Substitutions in a nanobody against a dinitrogenase iron-molybdenum cofactor protein

An exposed strand beside a small, polar loop poses an awkward chemical problem: a binder must satisfy backbone groups and charged side chains while finding enough nonpolar surface to bury. Such was the site on this target, a Planctomycetota protein annotated as dinitrogenase iron-molybdenum cofactor, of which the sequence may represent one domain. All structures and outcomes here were computed, and none was checked by experiment.

Target: MKIAVASNDGVSISQHFGRSKCFIVFDVQNKNVENETVRSNTHTAHAKGECDGHHNHEHNHEHSHADIAAALSDCTAVLCYGMGWRAAEALRDSGTEPFVIDGQITPREAVEQYVTGHLKPASDFCRCH

Starting nanobody: QVQLQESGGGLVQAGGSLRLSCAASGSLSSGDAVGWYRQAPGKQRELVAVIASGRTGYADSVKGRFTISRDNAKNTVYLQMDSLRPEDTAVYYCNALLKSDDDEEYWGQGTQVTVSS

Numbering ran sequentially along each chain, without an antibody scheme. In the starting model, the nanobody's framework and CDR2 met the target strand from Asn35 to Ser40, while all three CDRs approached the target loop from Asn8 to Val11. Each variant was compared with the template, the best design up to that point. All substitutions were in the nanobody.

The first variant changed valine 50 to threonine, alanine 59 to threonine and leucine 97 to alanine, and was expected to hurt greatly. In the template, Val50 in CDR2 rested against target Gly10, Ala59 grazed target Thr37 and Val38, and Leu97 in CDR3 lay against target Asn8 and Lys21. The variant could not be placed reliably, and no single substitution could be blamed.

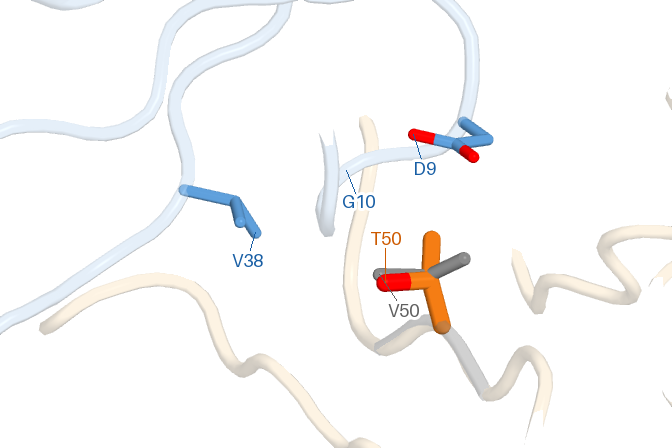
Valine 50 to threonine, laid onto the template's pose near target Asp9, Gly10 and Val38, with the old side chain gray, the new one orange and target residues blue. The close-ups each come from a single predicted structure, whose polar contacts are dashed; the text follows the consensus of the predictions, so the two can differ.

Changing tyrosine 58 to glutamine in CDR2 was expected to hurt. Both residues made a backbone-to-backbone hydrogen bond with target Val38, so the contacts did not explain the difference.

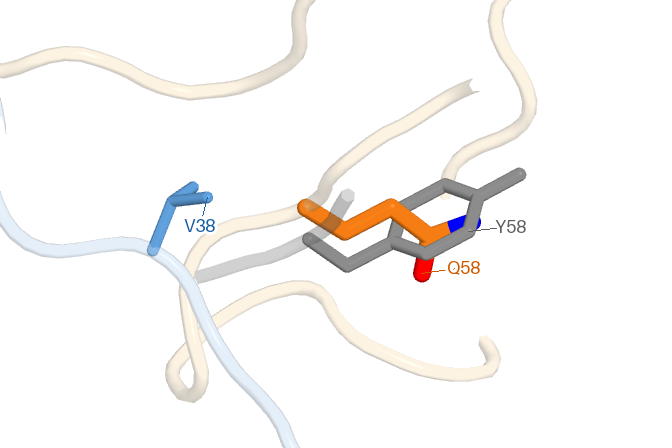
Tyrosine 58 to glutamine, with target Val38.

With alanine 59 to isoleucine, the expected harm was large. The alanine had only brushed the target strand, and with isoleucine no dependable arrangement of the complex emerged. A bulky, branched side chain may have been hard to accommodate next to the backbone pairing at position 58.

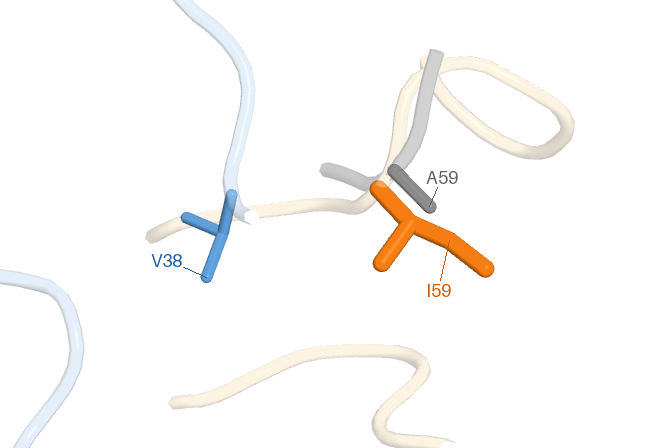
Alanine 59 to isoleucine, with target Val38.

Alanine 33 to glycine, in CDR1, was expected to make little difference. Removing the methyl group nearly ended this position's contact with target Asp9, but the nanobody's Val50 now leaned on that residue, perhaps compensating. The template kept alanine.

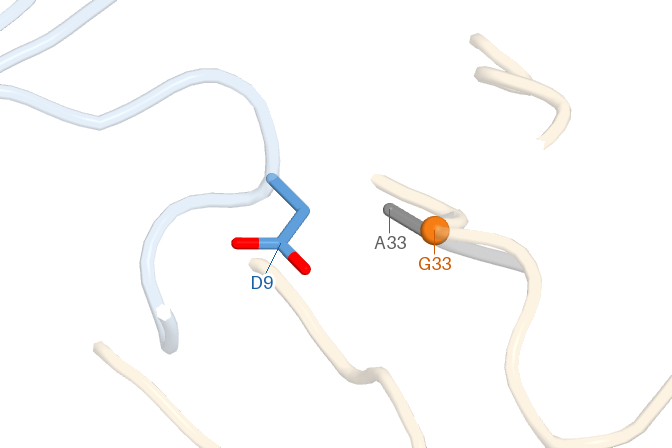
Alanine 33 to glycine, beside target Asp9.

Tyrosine 58 to serine was expected to hurt. The variant's placement was too uncertain to tell whether the backbone bond to target Val38 survived. As with glutamine, a polar side chain had replaced a large, mostly nonpolar one.

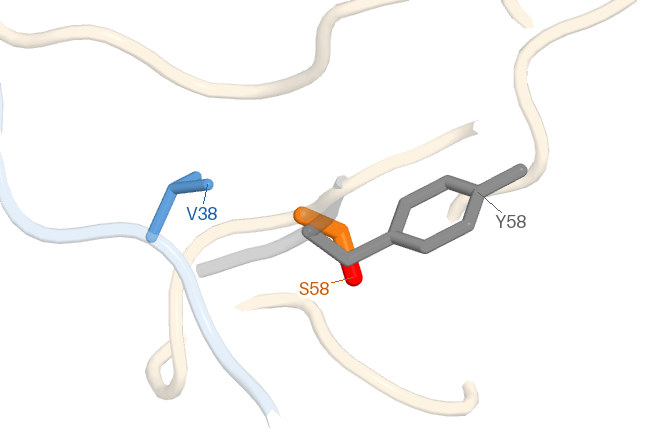
Tyrosine 58 to serine, with target Val38.

Shortening valine 50 to alanine was expected to help. Valine had sat against target Gly10, whereas alanine only skimmed target Asp9 and Val11, and the nanobody's Leu97 lost its contact with target Lys21. These losses offered no clear reason for the improvement, although the smaller residue might have eased local crowding. This variant became the template.

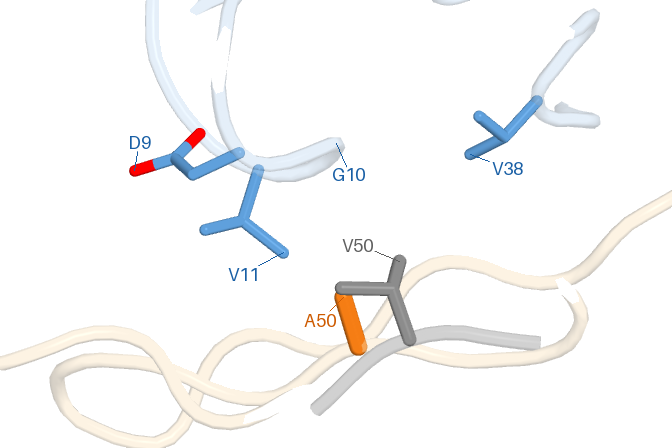
Valine 50 to alanine, among target Asp9, Gly10, Val11 and Val38.

On the Ala50 template, tyrosine 58 to glutamine was again expected to hurt. The backbone bond to target Val38 persisted as before, suggesting that the side chain mattered in some other way.

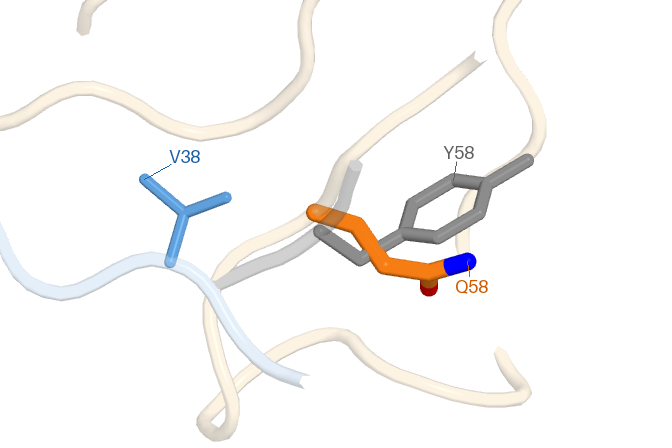
Tyrosine 58 to glutamine, shown with target Val38.

Alanine 59 to leucine was also expected to hurt. Despite its size, leucine only grazed target Val38 and gave up alanine's faint contact with target Thr37. The added hydrophobic bulk evidently found nothing useful to cover.

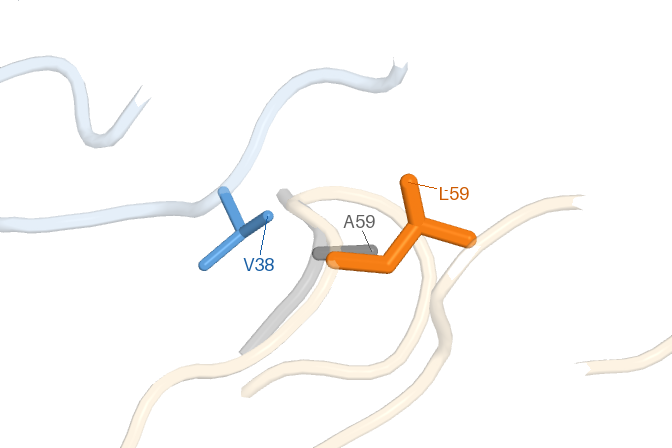
Alanine 59 to leucine, with target Val38.

For tyrosine 58 to isoleucine, essentially no change was expected. The backbone bond to target Val38 remained, and the nanobody's Ala52 gained contact with target Val11. Set against glutamine and serine, this suggested that nonpolar bulk suited the position, perhaps by supporting the nanobody's own strand, and that a ring was not essential. Tyrosine stayed in the template.

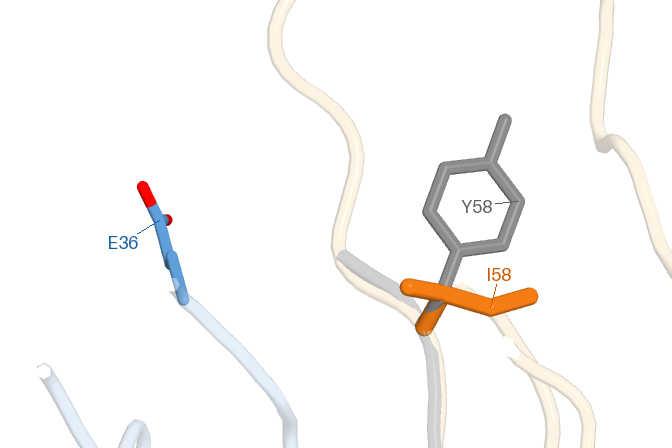
Tyrosine 58 to isoleucine, with target Glu36.

Glycine 57 to asparagine, in CDR2, was expected to help. Glycine had made only glancing contact with target Gly10, Val11 and Val38. Asparagine hydrogen-bonded to the backbone of target Gly10 and to target Glu36, and nestled against Glu36 and Val38. The nanobody's Ala50 also came against Gly10. A short, neutral amide can both donate and accept hydrogen bonds, which probably let it bridge the target's loop and strand. Asn57 joined Ala50 in the template.

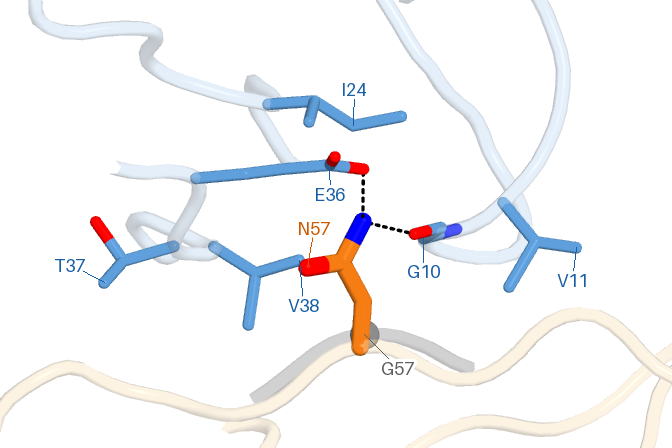
Glycine 57 to asparagine, with target Gly10, Val11, Ile24, Glu36, Thr37 and Val38.

A variant combining arginine 55 to lysine, tyrosine 58 to phenylalanine and alanine 59 to phenylalanine was expected to hurt severely. In this template, Arg55 in CDR2 hydrogen-bonded to the backbone of target Val11, Tyr58 paired with target Val38, and Ala59 brushed that same valine. The variant had no trustworthy placement, and the separate effects could not be read from it.

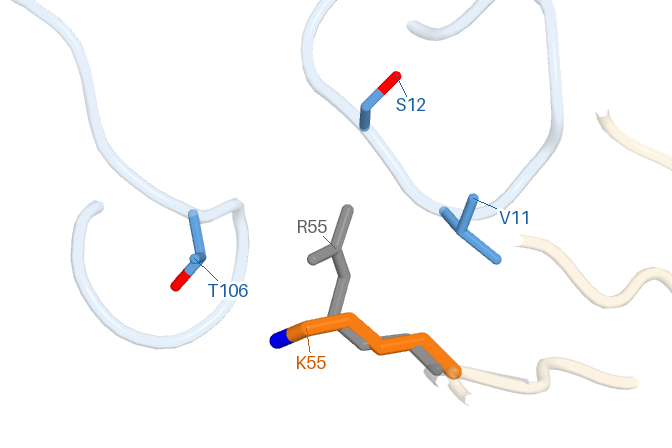
Arginine 55 to lysine, near target Val11, Ser12 and Thr106.

Leucine 97 to glutamate was expected to do substantial harm. Leucine had lain against target Asn8 and Asp9, and with glutamate the complex could not be modelled with confidence. Putting a carboxylate beside Asp9 plausibly introduced repulsion while removing nonpolar cover.

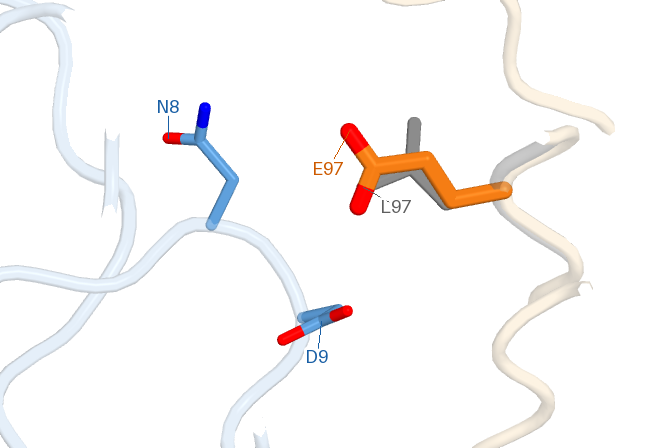
Leucine 97 to glutamate, laid onto the template's pose beside target Asn8 and Asp9.

A large loss was expected from asparagine 57 to valine, which left the nanobody's position uncertain. Valine is close to asparagine in size, but its side chain cannot hydrogen-bond to target Gly10 or Glu36. This supported the inference that the amide mattered beyond filling space, although valine's branching may also have fitted poorly.

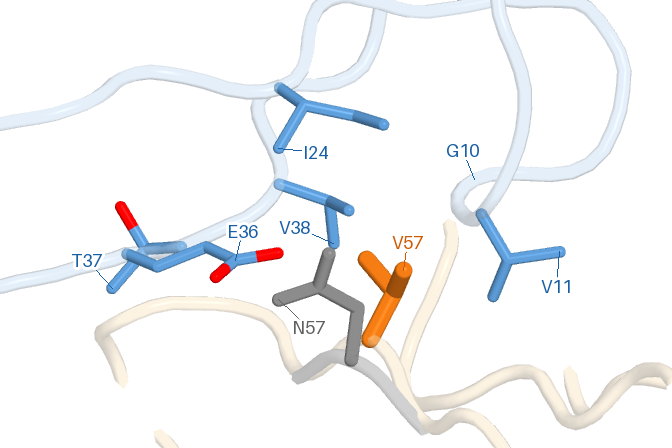
Asparagine 57 to valine, laid onto the template's pose near target Gly10, Val11, Glu36 and Val38.

Arginine 55 to lysine on its own was expected to hurt greatly. Lysine touched target Val11 but lacked arginine's hydrogen bond to its backbone, and the nanobody's Ala50 lost contact with target Gly10. Since the charge was conserved, the reach and shape of the guanidinium group probably mattered.

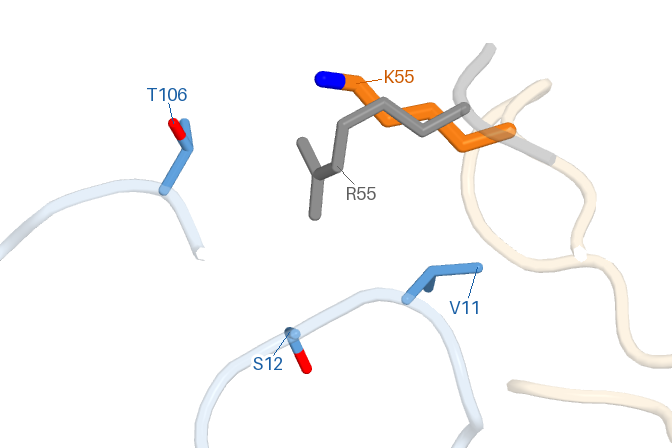
Arginine 55 to lysine, shown with target Val11, Ser12 and Thr106.

Alanine 59 to aspartate was likewise expected to hurt badly. Alanine's light touch on target Val38 gave way to a complex with no settled arrangement. Together with isoleucine and leucine, this suggested a position intolerant of larger side chains, whether nonpolar or acidic.

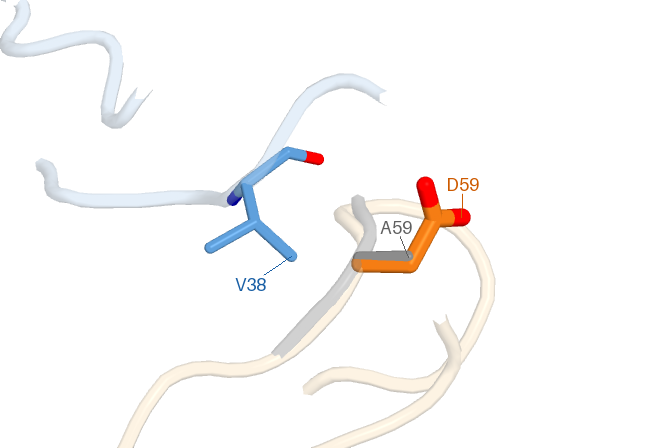
Alanine 59 to aspartate, laid onto the template's pose near target Val38.

Together, alanine 33 to glycine, alanine 50 to valine and aspartate 103 to isoleucine were expected to help. Gly33 largely withdrew from target Asp9, while Val50 covered both Asp9 and Gly10, where alanine had covered only Gly10. Position 103 in CDR3 had no consistent target contact with either residue. Elsewhere, the nanobody's Ala52 gained contact with Asp9 as Leu97 lost it, and Leu47 settled against target Ser40. Arg55 exchanged its hydrogen bond to target Val11 for close packing, so that bond was apparently not the whole value of arginine. Glycine may have made room for valine, but no substitution could be credited alone. All three were carried forward.

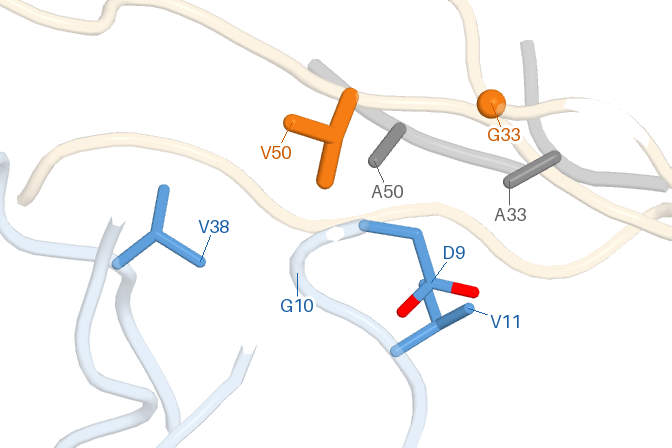
Alanine 50 to valine and alanine 33 to glycine, with target Asp9, Gly10, Val11 and Val38.

This variant was the best overall, with a confidently modelled interface, and was expected to be a large improvement on the start. It differed from the starting nanobody by Gly33, Asn57 and Ile103, position 50 having returned to valine.

Final nanobody: QVQLQESGGGLVQAGGSLRLSCAASGSLSSGDGVGWYRQAPGKQRELVAVIASGRTNYADSVKGRFTISRDNAKNTVYLQMDSLRPEDTAVYYCNALLKSDDIEEYWGQGTQVTVSS

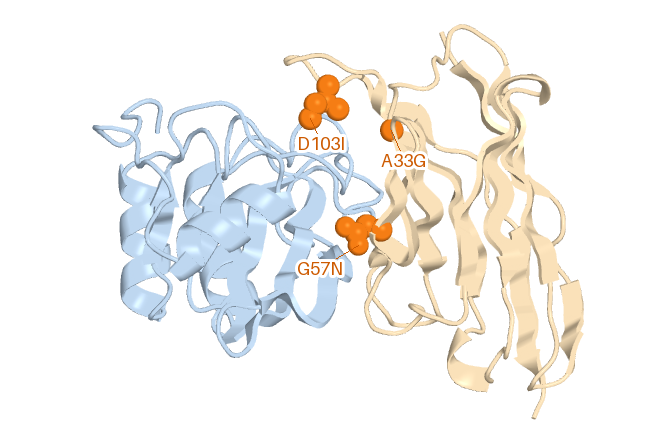
The whole final complex, with the target pale blue, the nanobody pale orange and the side chains that differ from the start as orange spheres.

The predictions favored a binder that engaged both the target's strand and its loop. Along the strand, nanobody position 58 paired its backbone with target Val38 and did best with tyrosine or isoleucine. Framework residues, never varied, extended the interface: Leu47 lay against target Cys22, Val38 and Ser40 and made a backbone hydrogen bond with Ser40, Gln44 bonded to target Thr42, Asp60 rested on target Thr37, and Lys63 bonded to target Asn35 and the Glu36 backbone. Glu105 in CDR3, also unvaried, formed a salt bridge with target Lys21.

At the loop, the predictions favored an asparagine at nanobody position 57 linking target Gly10 and Glu36, an arginine at 55 beside target Val11, and a leucine at 97 against target Asn8 and Lys21. Position 50 suited a small nonpolar residue over target Asp9 and Gly10, with the choice of alanine or valine apparently depending on the rest of the design. The predictions argued against lysine at 55, valine at 57, glutamine or serine at 58, side chains larger than alanine at 59, and an acidic residue at 97 near the target's Asp9.